# Fitting a minibinder to a surface of mixed charge

The site on this target, a bacterial S-adenosylmethionine tRNA ribosyltransferase, sets acidic and basic side chains beside exposed rings and backbone groups. A binder has to accommodate them all while keeping its own fold, here a helical chain of 68 residues. Every structure and binding effect described below comes from computation, not experiment.

Target sequence: MGTLEDMVIAACVLEMARERGPGKTLCPSEVARRLDPEDWEPLMPRVRLAAAKLAAERKVRVTQQGVEVDPLLVSGPFRIGVVAAE

Starting binder: MIDFDKYTFEETKEILKTMARLAKILGSRRLRDITIGEMEAFMKYLEDNGRDEEAEIINTLLWDLINQ

Predicted starting complex, target first:
């Protein structure tokens, strides 16, 4: 049930991170509001989880205060971006 | 909506905090959503101008507004 919807959420996270561009970030609320502008708040936990899974797969970079973090281990706001090329 | 080039960081921050407070007082979901969007836009503006520490301050305000 949630797997297919979660794949769509993850695709949106990736798409929006790519739209933002290298070296730049976006907030999880931006993804939720894109997916359902009229009722986005219930999506927030699922968006944050999708970002965490993508980060574990090294497909996005999740940061807090500019430092890459594991979003499953931190509290507070975090940002999502494309994986930077070294 | 807010012209970020016209105001200082502190002025813009106070405008956003005032908007958030008014949204709560009025019970206005529309004003709250507008305020969230302006915070997101300001964070991107700050990041695009190399003002990352200030962007993180606004991110904290956004977090508080969403989780109030």
């Amino acid at each position: 049930m949630g797997t297919l919807e979660d794949m769509v959420i993850a695709a949106c996270v990736l798409e929006m991170a790519r739209e933002r561009g290298p070296g730049k970030t976006l907030c999880p609320s931006e993804v939720a509001r894109r997916l359902d502008p009229e009722d986005w708040e219930p999506l927030m936990p699922r968006v944050r989880l999708a970002a965490a899974k993508l980060a574990a797969e090294r497909k996005v970079r999740v940061t807090q205060q500019g430092v890459e973090v594991d979003p499953l281990l931190v509290s507070g706001p975090f940002r999502i971006g494309v994986v930077a090329a070294e | 909506m807010i012209d970020f080039d016209k105001y200082t960081f502190e002025e813009t921050k106070e405008i956003l905090k005032t908007m958030a407070r008014l949204a709560k007082i009025l019970g206005s979901r529309r004003l709250r959503d507008i305020t969230i969007g302006e915070m997101e836009a300001f964070m991107k503006y700050l990041e695009d101008n190399g003002r990352d520490e200030e962007a993180e301050i606004i991110n904290t305000l956004l977090w508080d507004l969403i989780n109030q």

## 1. M43L and K44Q

Problem: On the binder's second helix, Met43 rests against target Cys27 and Arg79, while Lys44 contacts target Arg20 and forms a salt bridge with target Glu30. What do M43L and K44Q do together?

Solution: The modelled interaction is about the same, so the starting binder remains the working design. Leu43 only grazes Arg79, and binder Glu47 loses its salt bridge to that arginine. Gln44 keeps the Arg20 contacts and hydrogen-bonds to Glu30, suggesting that a neutral donor can serve here.

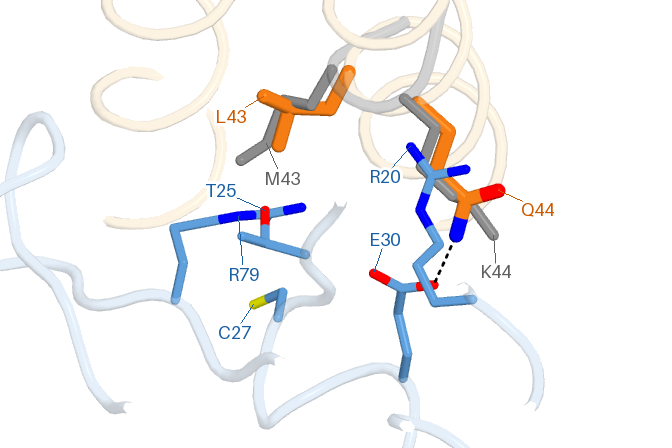
M43L and K44Q near target Arg20, Glu30 and Arg79, with old side chains gray, new ones orange and target residues blue. These views use one predicted model apiece and draw its polar contacts as dashes; the text counts only contacts that most of the models share.

## 2. D64N

Problem: Binder Asp64, on the third helix, has no lasting contact with the target. Does D64N matter?

Solution: The modelled interaction gets stronger, and D64N enters the working design. Asn64 makes no lasting contact either, so the interface offers no direct explanation.

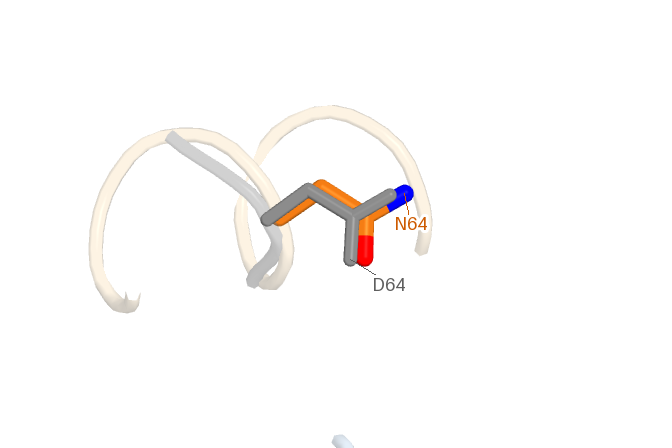
D64N, with no target residue close enough to draw.

## 3. D33E

Problem: Binder Asp33, on the second helix, hydrogen-bonds to target Trp40. What follows when D33E lengthens it?

Solution: The change weakens the modelled interaction and is dropped. Glu33 keeps the bond, leans on Trp40 and adds a salt bridge to target Arg33, but binder Glu40 loses its hydrogen bond to the backbone of target Glu30. The longer chain may disturb the neighbouring polar network.

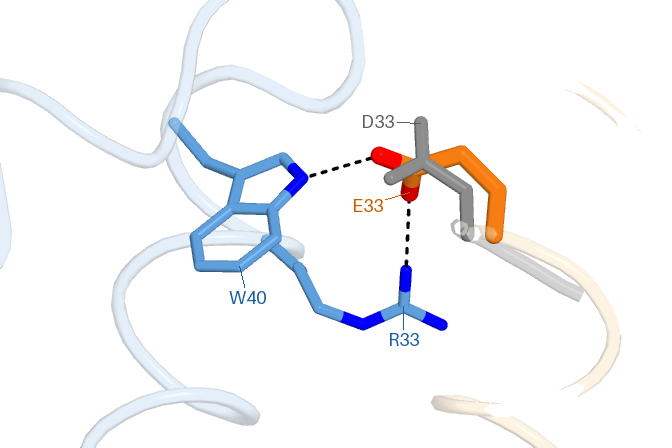
D33E beside target Arg33 and Trp40.

## 4. E40D

Problem: Binder Glu40, on the second helix, hydrogen-bonds to target Ser29 and the Glu30 backbone, and pairs with target Arg33. How does the shorter acid of E40D compare?

Solution: The modelled interaction becomes far weaker, with no reliable pose, and Glu40 stays. Aspartate has the same charge but probably cannot reach all these partners at once.

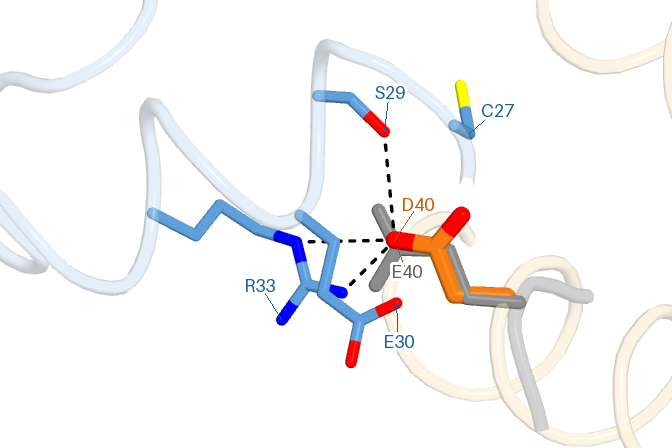
E40D among target Cys27, Ser29, Glu30 and Arg33.

## 5. D33F

Problem: What if D33F replaces binder Asp33, the hydrogen-bond partner of target Trp40, with an aromatic ring?

Solution: A weaker modelled interaction results, so Asp33 remains. Phe33 lies against target Arg33, Pro37 and Trp40 and makes a backbone hydrogen bond with Arg33, but the bond to Trp40 is gone. Since glutamate also fell short, this spot seems to suit a short polar group.

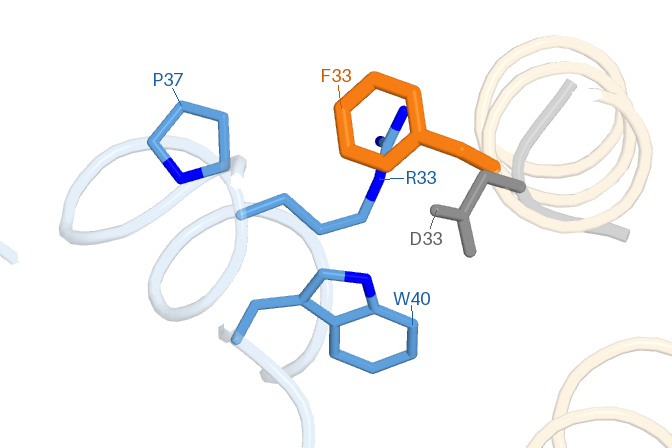
D33F against target Arg33, Pro37 and Trp40.

## 6. G37W

Problem: Binder Gly37, on the second helix, just brushes target Arg33. What comes of adding a large ring through G37W?

Solution: The modelled interaction weakens sharply, and the change is discarded. No dependable pose emerges. Glycine probably leaves the room that this helix needs to approach the target.

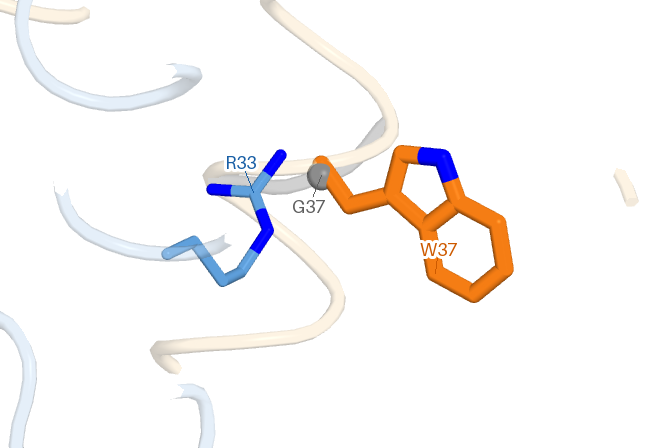
G37W next to target Arg33.

## 7. A55M

Problem: Binder Ala55, on the third helix, makes no steady target contact. How does A55M affect the design?

Solution: It strengthens the modelled interaction and joins the working design. Met55 settles against target Arg79, while binder Met43 loses its packing on target Cys27 and Arg79, and binder Glu47 its bridge to Arg79. Flexible methionine may be a good cover for the arginine's hydrocarbon stem.

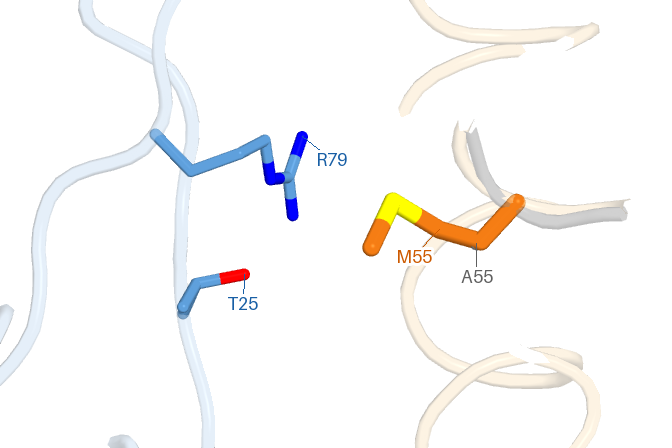
A55M near target Thr25 and Arg79.

## 8. W63L

Problem: Binder Trp63, on the third helix, lies on the target loop at Gly76 and Pro77. What happens with W63L?

Solution: Far weaker is the verdict on the modelled interaction, and no pose can be trusted. Trp63 is retained. Glycine and proline offer a shallow surface that a broad, flat ring probably covers better than a branched chain.

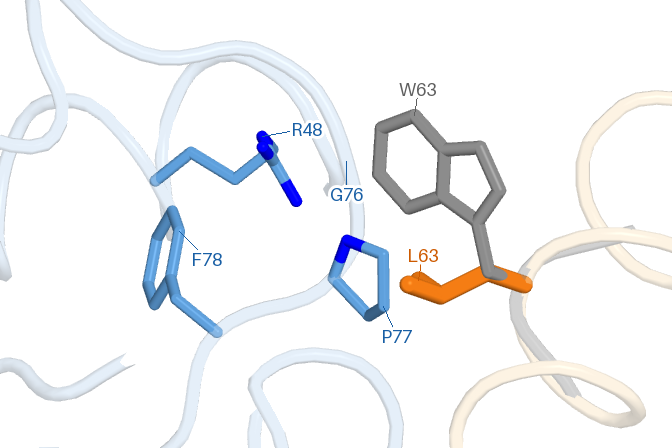
W63L laid onto the earlier design's pose, near target Arg48, Gly76, Pro77 and Phe78.

## 9. R29E

Problem: Binder Arg29, on the second helix, hydrogen-bonds to the backbone of target Glu38. What does reversing its charge with R29E do?

Solution: The modelled interaction gets weaker, so Arg29 is kept. Glu29 loses the bond and sits near target Glu41, where like charges probably repel. Binder Leu62 also slips off target Cys27.

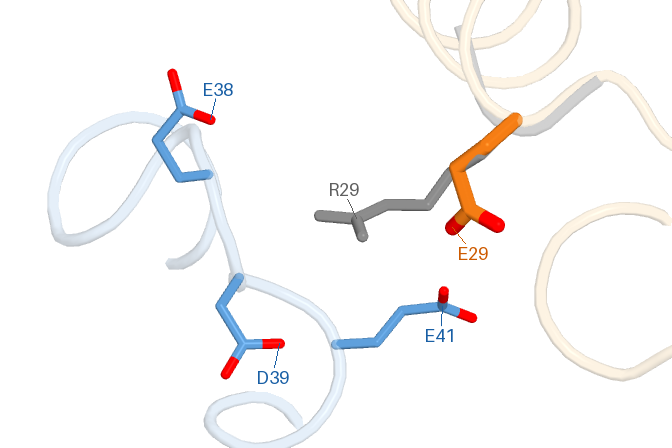
R29E facing target Glu38, Asp39 and Glu41.

## 10. T60V

Problem: Binder Thr60, on the third helix, lightly touches target Pro77. What is the effect of T60V, which swaps its hydroxyl for a methyl?

Solution: The modelled interaction is much weaker, without a credible pose, and the change is rejected. So light a contact does not explain the loss, though the hydroxyl might support the binder's own structure.

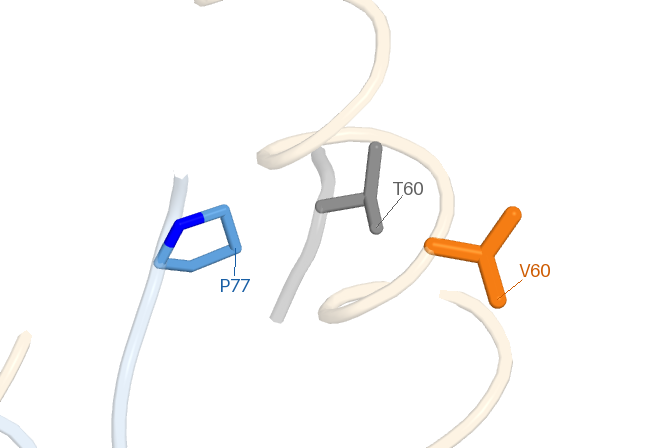
T60V laid onto the earlier design's pose, beside target Pro77.

## 11. D33R and D48W

Problem: On the binder's second helix, Asp33 bonds to target Trp40, and Asp48 forms salt bridges with target Arg20 and Lys24. How do D33R and D48W fare together?

Solution: They leave the modelled interaction far weaker and the pose undetermined, so neither is kept. The first puts a positive charge near target Arg33, and the second removes an acid from a basic patch. Either or both could be responsible.

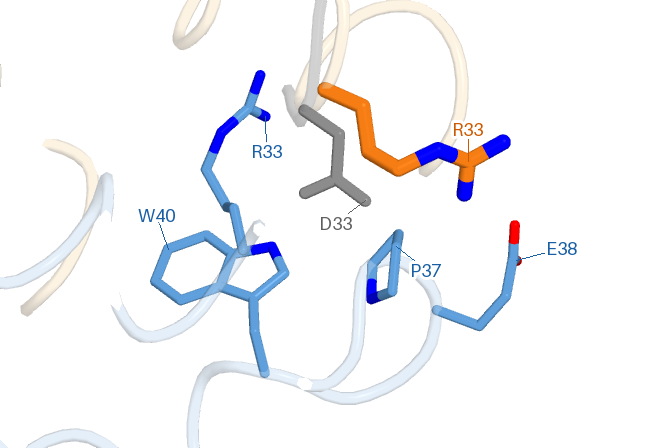
D33R near target Arg33, Pro37, Glu38 and Trp40.

## 12. L62Y

Problem: Binder Leu62, on the third helix, nestles against target Cys27. What does L62Y bring?

Solution: The modelled interaction weakens, and Leu62 stays. Tyr62 keeps the Cys27 contact and hydrogen-bonds to target Ser29. However, binder Ile36 and Glu40 stop packing on target Arg33, and Glu40 loses its bond to the target Glu30 backbone. The larger ring may crowd that network.

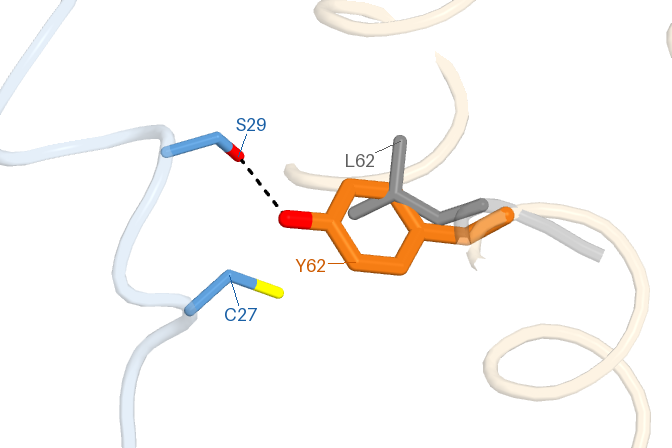
L62Y beside target Cys27 and Ser29.

## 13. R32F

Problem: Binder Arg32, on the second helix, forms a salt bridge with target Glu41. What results from R32F?

Solution: The modelled interaction is essentially unchanged, and the working design keeps Arg32. Phe32 rests on target Trp40, while binder Arg29 leaves the target Glu38 backbone to pair with Glu41. These new contacts may offset the lost ones.

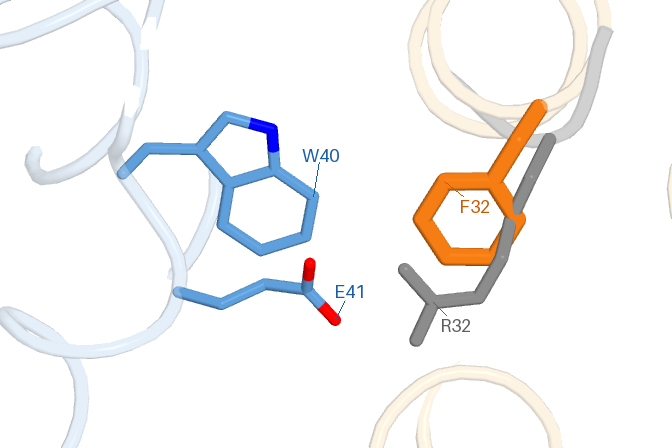
R32F near target Trp40 and Glu41.

## 14. E47D and D48Q

Problem: On the binder's second helix, Glu47 pairs with target Arg20, lies along target Lys24 and hydrogen-bonds to target Thr25. Its neighbour Asp48 bridges to Arg20 and Lys24. What do E47D and D48Q do?

Solution: The modelled interaction gets far weaker, with no convincing pose, and both are dropped. Shortening one acid and neutralizing the other probably undoes the match to this basic patch, though their shares cannot be separated.

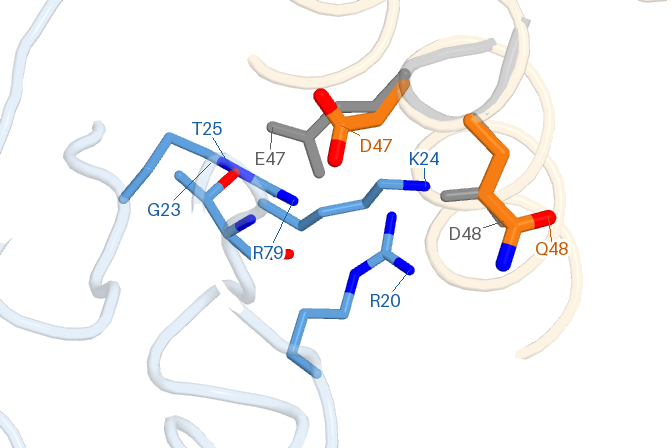
E47D and D48Q laid onto the earlier design's pose, near target Arg20, Lys24 and Thr25.

## 15. W63F

Problem: Binder Trp63 covers target Gly76 and Pro77. How does the smaller ring of W63F compare?

Solution: It gives a weaker modelled interaction and is not adopted. Phe63 still touches both residues, but binder Asn59 loses target Pro77 and binder Leu62 loses target Cys27. Taken with the larger loss for leucine, this suggests that both flatness and breadth count.

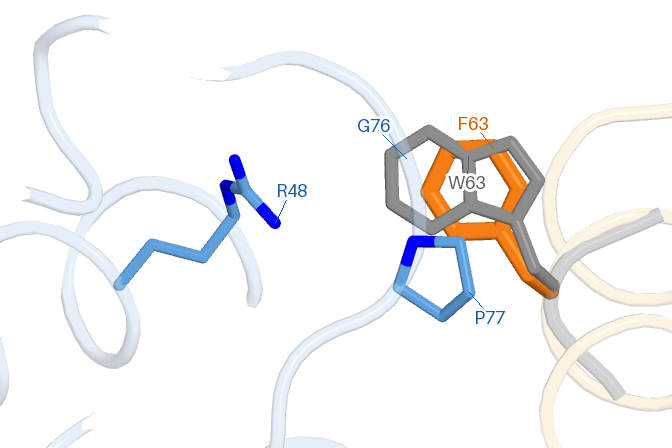
W63F near target Arg48, Gly76 and Pro77.

## 16. K13E and M43E

Problem: Binder Lys13, on the first helix, has no steady target contact, and binder Met43 now only skims target Cys27 and Arg79. What follows from K13E with M43E?

Solution: The modelled interaction grows stronger, and both enter the working design. Glu43 forms a salt bridge with Arg79, despite lying near target Glu30, and binder Asn59 now hydrogen-bonds to Arg79. Glu13 makes no steady contact. The new bridge is a plausible cause, but neither change was tried alone.

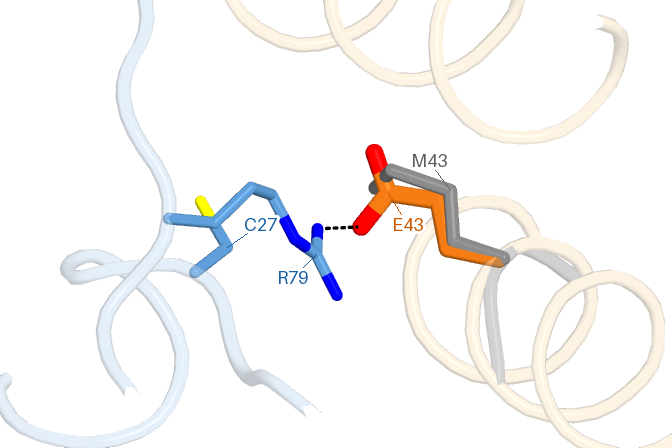
M43E near target Cys27 and Arg79.

## 17. R30E

Problem: Binder Arg30, on the second helix, has no persistent target contact. What does R30E do?

Solution: The modelled interaction turns weaker, so Arg30 stays. Glu30 of the binder has no persistent contact either, leaving the result unexplained by the interface.

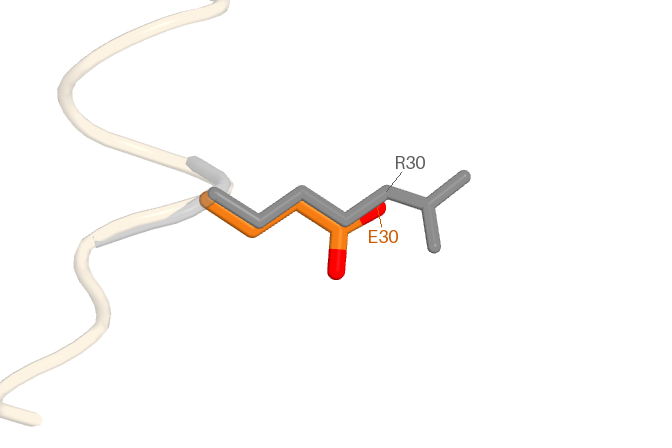
R30E, with no target residue near enough to show.

## What the target wants

The best design carries K13E, M43E, A55M and D64N. Its modelled interaction is far stronger than the starting binder's, and its interface is predicted with confidence.

Final binder: MIDFDKYTFEETEEILKTMARLAKILGSRRLRDITIGEMEAFEKYLEDNGRDEEMEIINTLLWNLINQ

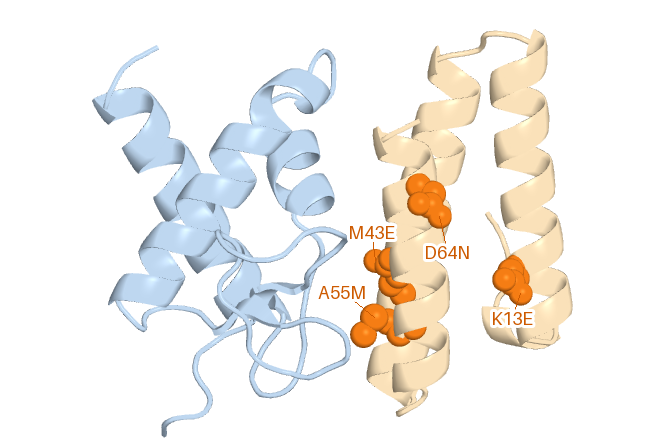
The final complex, with the target pale blue, the binder pale orange and side chains that differ from the start as orange spheres.

The predictions favor a row of acids on the binder's second helix: short Asp33 for target Trp40, long Glu40 for target Ser29 and Arg33, and Glu47 with Asp48 for target Arg20, Lys24 and Thr25. Binder Arg29 suits the acidic stretch around target Glu38, while positions 32 and 44 appear more tolerant.

On the third helix, they favor a broad ring at 63 over target Gly76 and Pro77, leucine at 62 against target Cys27, and methionine at 55 on target Arg79. Binder Glu43 also meets that arginine, though its benefit cannot be separated from that of Glu13. Asn64, Thr60 and Arg30 of the binder are preferred for reasons the contacts leave open.

The predictions argue against a large ring at binder position 37, a shorter acid at 40, a smaller side chain at 63, and negative charge at 29 or 30. They also warn against enlarging 33 or 62, where added contacts came with a weaker modelled interaction.